# Side-chain swaps in a minibinder against eIF5A

The target was eukaryotic translation initiation factor 5A (eIF5A) from Mesangiospermae.

Target sequence: MSDEEYHFESKADAGASKTFPQQAGTIRKNGYIIIKGRPCKVVEGSTSKTGKHGHAKCHFVAIDIFNGKKLEDIVPSSHNCDVPHVNRTDYQLIDISEDGFVSLLTETGNTKDDLKLPTDENLLGQIKSGFEEGKDLVVSVMSAMGEEQICALKDIGPKN

Starting binder sequence: GERERLARLSRATLKAVYKRRRIARRRLKSADGGDAAALRAAIRELSRIIRMLGYYFRQGMVREFLAMVAYAKRYLAQ

Predicted starting complex, target first:
């Protein structure tokens, strides 16, 4: 039996469209773009032309949304770039394990235990300090391209 | 309302159960023999409590959820 009629894919492949195409010339500052396989947020974009008949080129300066590294790309304005689907989900922080994993809770009652504390020193310190003080903490988790990371702290704090 | 009250109860109960499991896991690192076996059993039971609290809450099974909260509190009191 041939498997070519099966649409059976691995979980990663069944996630299918991790990106969508968008012409380079339409990608704006604060938009997202894949550079060297990395999901990035555009911080500067410029378009230049070489005369009326020259090819317009877009120069992107972007920041990897997970590791914070600067990446640049130059692409013809009419070419498609891959744009990642980027999602943010807020969770209540309910525990920090001694090995640096966190336990997160949604309002629907789901728990998520598979993320580590962030490596950014300021964010890490704020989360640890608030947790140790017994504050009710909400963290934002960014996901894209099969990666997830705590990217922000929304401090609910004690009720006044 | 009632749903928000249950959500707060779920969060508070889960925080307490997760904390006890964290402590048990820390103690297990230096335990041996019968102490290690008891800590592993506690970790298994605390993990079961976490799963059941979440399941009953998500399914809207209020009576079962509240019974599990009561059981969790008794377990934590020992």
């Amino acid at each position: 039996m041939s498997d070519e009629e099966y649409h059976f894919e691995s979980k990663a492949d069944a996630g299918a469209s991790k990106t969508f195409p968008q012409q380079a010339g339409t990608i704006r500052k604060n938009g997202y773009i894949i550079i060297k396989g990395r999901p990035c947020k555009v911080v500067e974009g410029s378009t230049s032309k070489t005369g009326k008949h020259g090819h317009a080129k877009c120069h992107f300066v972007a920041i990897d949304i997970f590791n914070g590294k600067k990446l640049e790309d130059i692409v013809p304005s009419s070419h498609n770039c891959d744009v990642p689907h980027v999602n943010r989900t807020d969770y209540q922080l309910i525990d920090i394990s001694e090995d640096g994993f966190v336990s997160l809770l949604t309002e629907t009652g789901n728990t998520k235990d598979d993320l580590k504390l962030p490596t950014d020193e300021n964010l890490l310190g704020q989360i640890k300090s608030g947790f140790e003080e017994g504050k009710d903490l909400v963290v934002s988790v960014m996901s894209a391209m099969g990666e997830e990371q705590i990217c922000a702290l929304k401090d609910i704090g004690p009720k006044n | 309302g009632e749903r928000e009250r249950l959500a707060r109860l779920s969060r508070a109960t889960l925080k307490a159960v997760y904390k006890r499991r964290r402590i048990a896991r820390r103690r297990l690192k230096s335990a041996d023999g019968g102490d290690a076996a008891a800590l592993r059993a506690a970790i298994r039971e605390l993990s079961r409590i976490i799963r059941m609290l979440g399941y009953y809450f998500r399914q809207g099974m209020v009576r079962e959820f509240l019974a599990m909260v009561a059981y969790a509190k008794r377990y934590l009191a020992q």

All structures and changes in binding described here were computed, not measured.

## Design 1: p.Ala7Tyr

Ala7, on the binder's first helix, had no lasting contact with the target. With tyrosine there, predicted binding went far down compared with the starting design. The variant could not be placed reliably on the target, so there were no contacts to explain the drop.

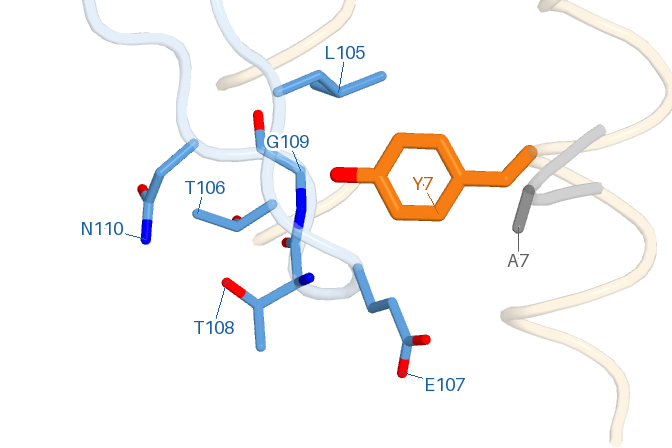
The p.Ala7Tyr swap overlaid on the starting pose, with the old side chain gray, the new one orange and target residues Leu105 through Asn110 blue. Throughout, dashed lines are the polar contacts of just the one model drawn; the description keeps to bonds found in a majority of the models.

## Design 2: p.Arg22Asp

Binder Arg22, farther along helix 1, formed a salt bridge with target Asp95. The computed effect of aspartate was a large decrease in binding. No dependable complex emerged, probably because the swap removed the bridge and set one negative charge against another.

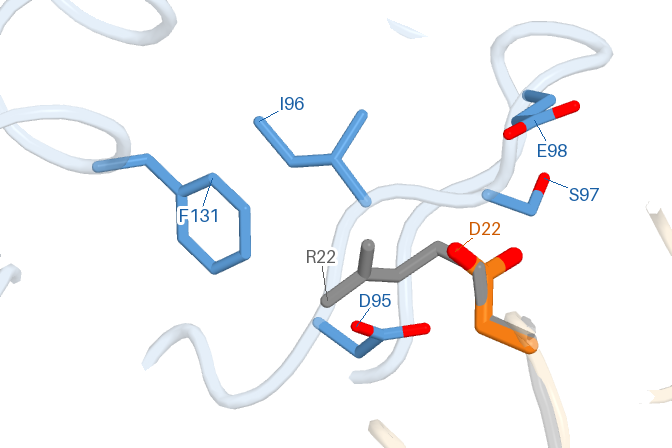
The p.Arg22Asp swap on the starting pose, near target Asp95, Ser97 and Glu98.

## Design 3: p.Lys19Thr

Lys19 on binder helix 1 made no consistent contact with the target. Threonine was predicted to reduce binding sharply. The binding mode became uncertain, and the contacts did not say why. Threonine's β-branch may have strained the helix, or the positive charge may have helped near an acidic surface.

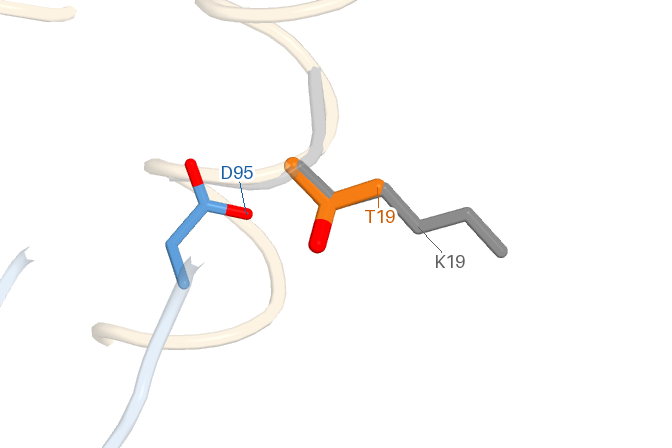
The p.Lys19Thr swap on the starting pose, with target Asp95.

## Design 4: p.Phe57Ala

On binder helix 2, Phe57 rested against target Thr108 and Gly109. The calculation gave much weaker binding with alanine, so the starting design stayed in place. No clear docking position remained, likely because a methyl group could not cover the surface the ring had.

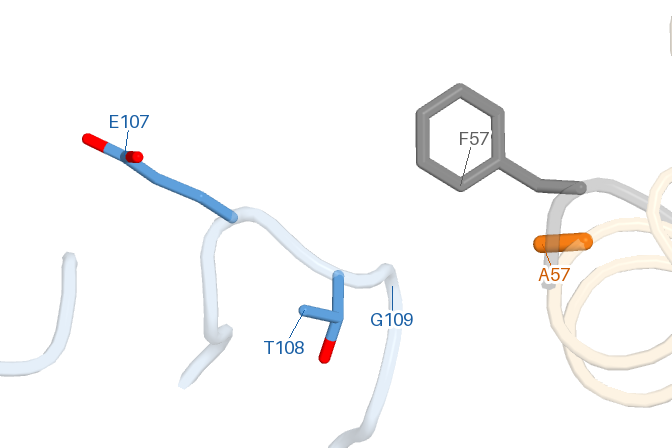
The p.Phe57Ala swap on the starting pose, beside target Glu107, Thr108 and Gly109.

## Design 5: p.Ser10Leu

Ser10 on binder helix 1 had no stable partner on the target. As a result of the swap to leucine, predicted affinity was gained, and this became the best design so far.

Leu10 packed against target Leu105, which binder Leu14 had already touched from one helical turn away. Binder Arg11 also picked up hydrogen bonds to the backbone of target Leu93 and Leu137. A larger hydrophobic patch around Leu105 plausibly seated the helix better. Leu10 was carried forward.

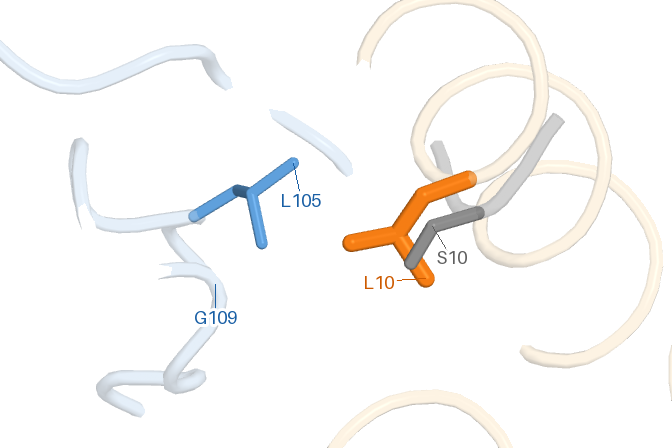
The p.Ser10Leu swap with target Leu105 and Gly109.

## Design 6: p.Ala7Tyr

The tyrosine swap was repeated with Leu10 present, where binder Ala7 still lacked a steady contact. Modelled binding fell far below that of the best design so far. Again no trustworthy placement was found, so Leu10 alone was evidently not enough to accommodate the ring.

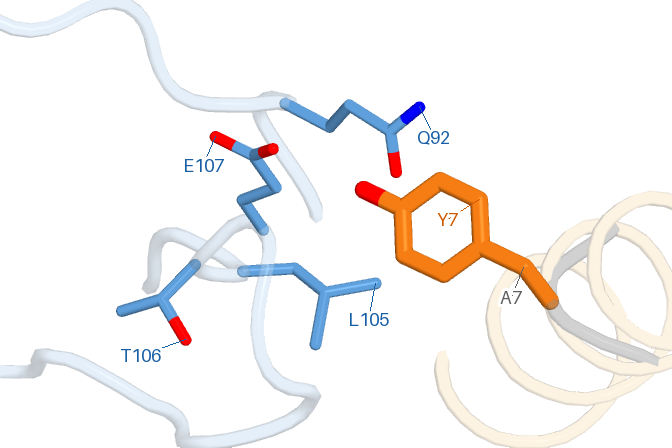
The p.Ala7Tyr swap on the earlier design's pose, near target Gln92, Leu105, Thr106 and Glu107.

## Design 7: p.Leu10Gln

Binder Leu10, lying against target Leu105, was exchanged for the similarly sized but polar glutamine. The predicted change was a large decrease in binding, with no well-defined complex. Since both serine and glutamine trailed leucine, this position appeared to need hydrophobic character as well as size.

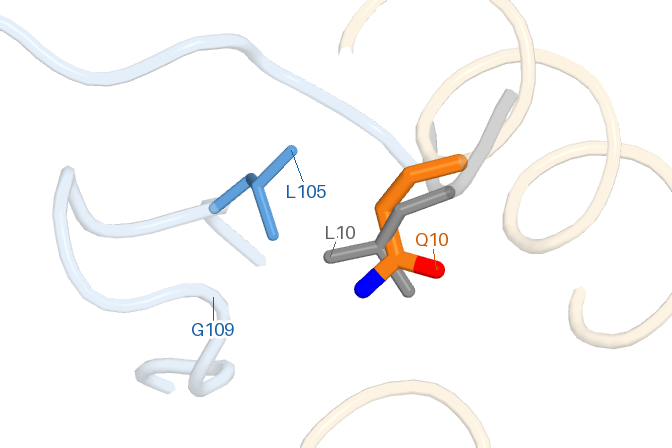
The p.Leu10Gln swap with target Leu105 and Gly109.

## Design 8: p.Lys15Asn

Lys15 on binder helix 1 leaned on target Ile94 and formed a salt bridge with target Asp136. The prediction for asparagine was greatly reduced binding, and its placement was unreliable. Being short and neutral, asparagine could probably replace neither lysine's aliphatic stem nor its charged tip.

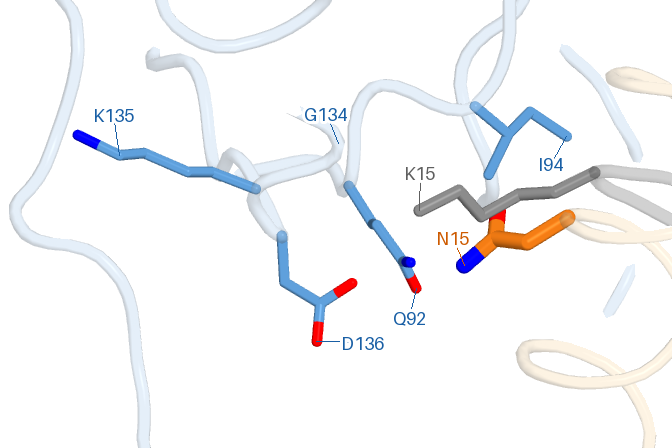
The p.Lys15Asn swap near target Gln92, Ile94 and Asp136.

## Design 9: p.Arg22Ser

In the best design so far, binder Arg22 bridged to target Asp95, packed against Asp95 and Ser97, and hydrogen-bonded to the Ile96 backbone. Far weaker binding was computed for serine, without a settled pose. Serine added no negative charge, which suggested that losing arginine's reach and charge was damaging even without repulsion.

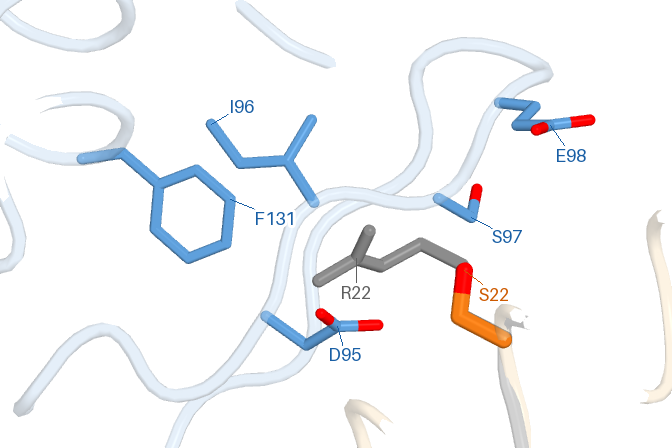
The p.Arg22Ser swap on the earlier design's pose, by target Asp95, Ile96 and Ser97.

## Design 10: p.Tyr18His

Tyr18 on binder helix 1 covered target Ile94, Asp95 and Ser103 and hydrogen-bonded to Asp113. With histidine, much of the predicted affinity was lost. The new contacts could not be established, but the smaller, more polar ring likely covered less surface and fell short of Asp113.

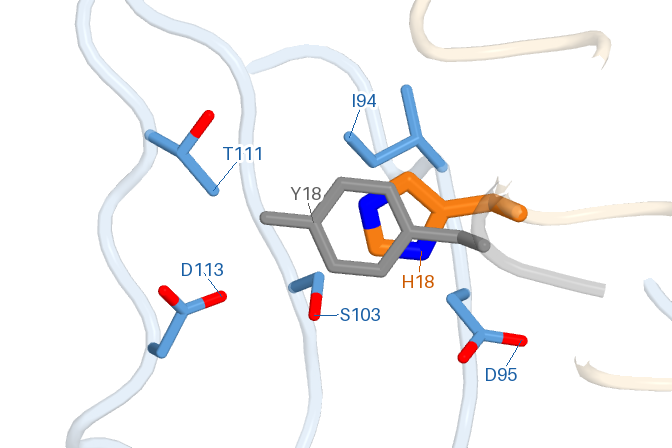
The p.Tyr18His swap among target Ile94, Asp95, Ser103 and Asp113.

## Design 11: p.Arg22Phe

Phenylalanine next replaced binder Arg22 at its site on target Asp95, Ile96 and Ser97. Predicted binding dropped steeply against the best design so far, leaving no convincing pose. Acidic, small polar and aromatic replacements had now all fared badly, pointing to a need for a long, positive hydrogen-bond donor.

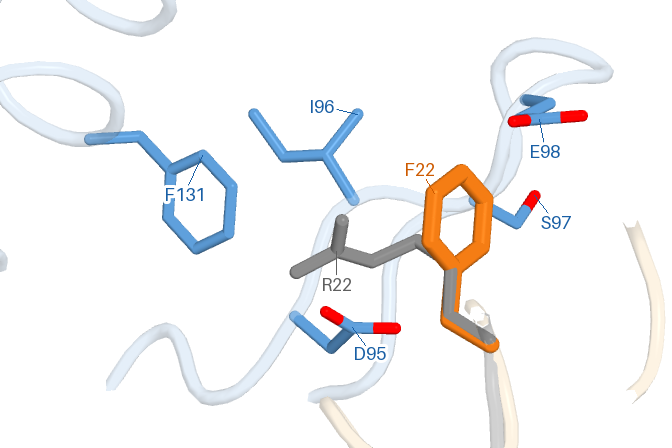
The p.Arg22Phe swap on the earlier design's pose, with target Asp95 through Glu98 and Phe131.

## Design 12: p.Arg11Val

Arg11 on binder helix 1 was well connected. It touched target Gln92, Ile94, Leu105 and Asp136, formed a salt bridge with Asp136, and hydrogen-bonded to the backbone of Leu93 and Leu137. The computed effect of valine was an increase in binding, making this the best design so far.

Val11 simply packed against target Ile94, so the contacts alone did not explain the gain. Perhaps arginine's polar bonds had not repaid the cost of immobilizing and desolvating it beside a hydrophobic patch. Val11 was kept along with Leu10.

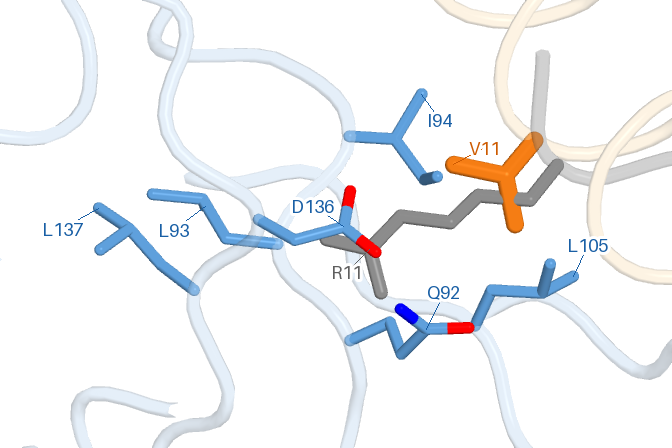
The p.Arg11Val swap near target Gln92, Ile94, Leu105 and Asp136.

## Design 13: p.Ala7Tyr

Binder Ala7, still without a regular target contact, was changed to tyrosine in the presence of Leu10 and Val11. This time the swap was predicted to enhance binding, and it joined them in the best design so far.

Tyr7 lay across target Leu105, Thr106 and Glu107 and hydrogen-bonded to the Thr106 backbone, while binder Val11 gained contact with target Gln92. Only position 11 differed from design 6, so the benefit depended on that residue. Positions 7 and 11 sat one turn apart, and the bulky arginine may have competed with the ring for room near Leu105.

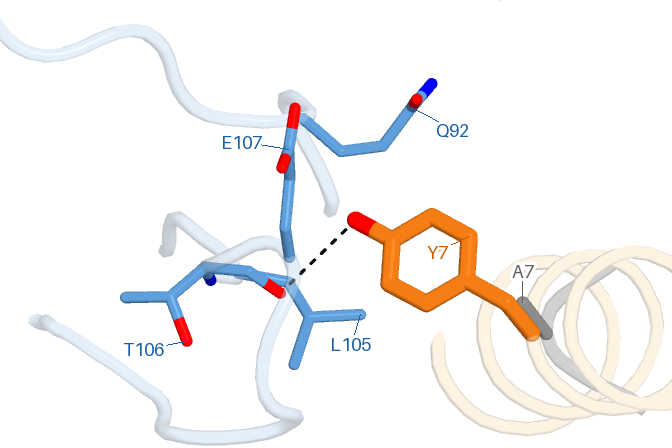
The p.Ala7Tyr swap with target Gln92, Leu105, Thr106 and Glu107.

## Design 14: p.Arg63Ala

Arg63 sat on binder helix 3 and did not engage the target. Computed binding was essentially unaltered with alanine, and the swap was not kept. Ala63 found no partner either, as expected for a position away from the interface.

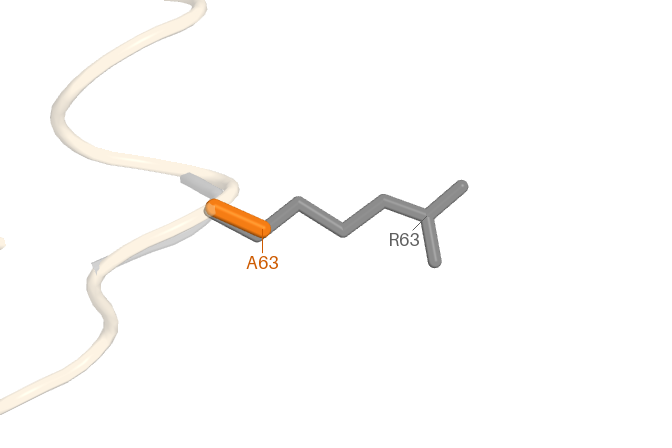
The p.Arg63Ala swap, with no target residue near enough to draw.

## Design 15: p.Arg26Asp

Arg26, late in binder helix 1, touched target Glu98 and formed a salt bridge with it. Reversing the charge brought no real gain or loss of predicted affinity, and Arg26 stayed.

Asp26 still touched Glu98, despite bringing like charges together. This loop contact was probably exposed enough for water to screen the charges, in contrast to the sensitive site at binder position 22.

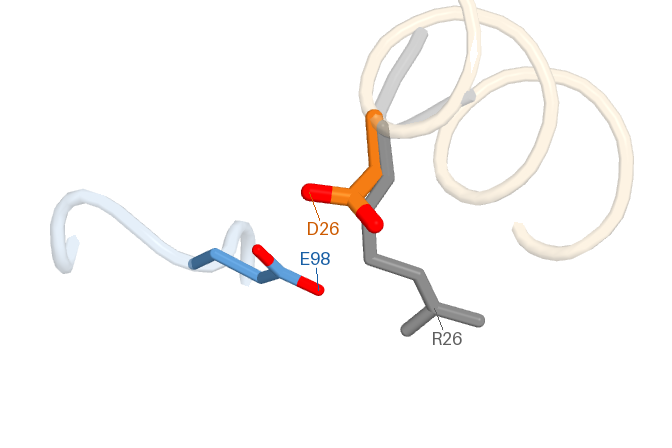
The p.Arg26Asp swap beside target Glu98.

## Design 16: p.Arg8His

Arg8 on binder helix 1 had no persistent target contact. With histidine, predicted binding was about level with the best design so far, and the swap was set aside. His8 likewise engaged nothing. The hydrogen bond from binder Tyr18 to target Asp113 disappeared, hinting that Tyr18's packing mattered more than that bond.

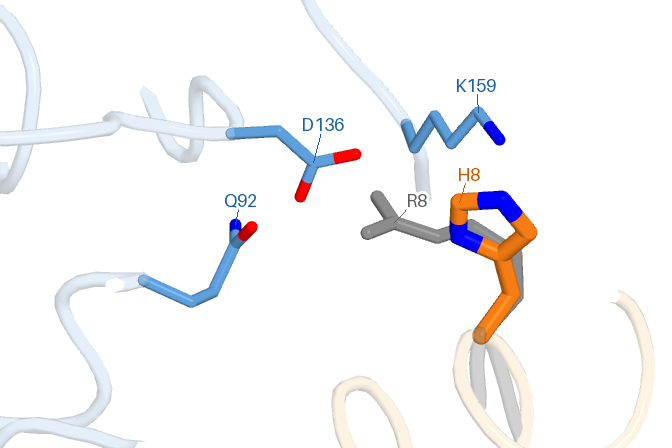
The p.Arg8His swap with target Gln92, Asp136 and Lys159.

## Design 17: p.Lys29Arg

Lys29, toward the end of binder helix 1, formed a salt bridge with target Glu98. The modelled change in binding with arginine was negligible, so lysine remained. Arg29 preserved the bridge, suggesting that either positive side chain served. Binder Arg3 gained a hydrogen bond to the backbone of target Glu107, with no evident benefit.

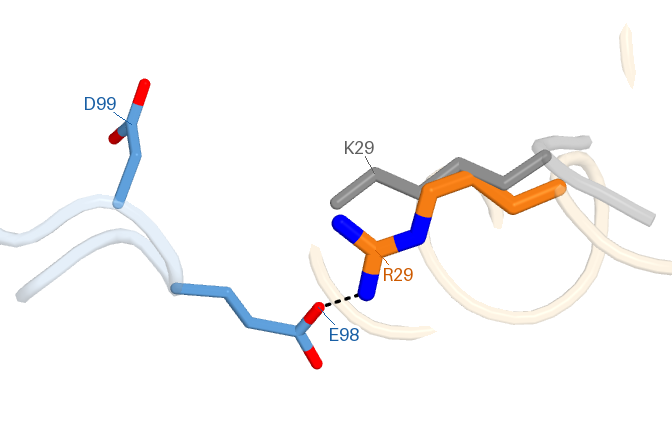
The p.Lys29Arg swap near target Glu98 and Asp99.

## The best design overall

Design 13, carrying p.Ala7Tyr/p.Ser10Leu/p.Arg11Val, finished as the best of the series. Its predicted binding ranked far above that of the start, and its interface was modelled with confidence.

Final binder sequence: GERERLYRLLVATLKAVYKRRRIARRRLKSADGGDAAALRAAIRELSRIIRMLGYYFRQGMVREFLAMVAYAKRYLAQ

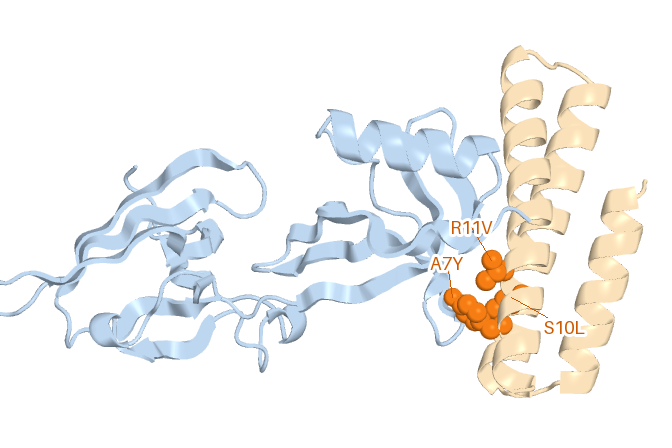
The whole final complex, with the target pale blue, the binder pale orange and the side chains that differ from the start as orange spheres.

## What this target wants from a binder

The predictions favored a helix with a hydrophobic face over target Ile94 and Leu105. That meant leucines at binder positions 10 and 14, a compact valine at 11, and a tyrosine at 7 reaching the target's Thr106 backbone. Farther along, they favored long positive side chains at 15 and 22, facing target Asp136 and Asp95, with tyrosine's broad ring at 18 between them. On helix 2, they preferred the aromatic Phe57 over target Thr108 and Gly109.

The predictions argued against a polar residue at binder position 10, smaller side chains at 15, 18 or 57, every tested replacement of Arg22, and threonine at 19. They also disfavored Tyr7 alongside Arg11, which showed that a rejected swap could be worth revisiting once a neighbor had changed. Binder positions 8, 26, 29 and 63 each tolerated the one swap tried, with little effect on predicted binding.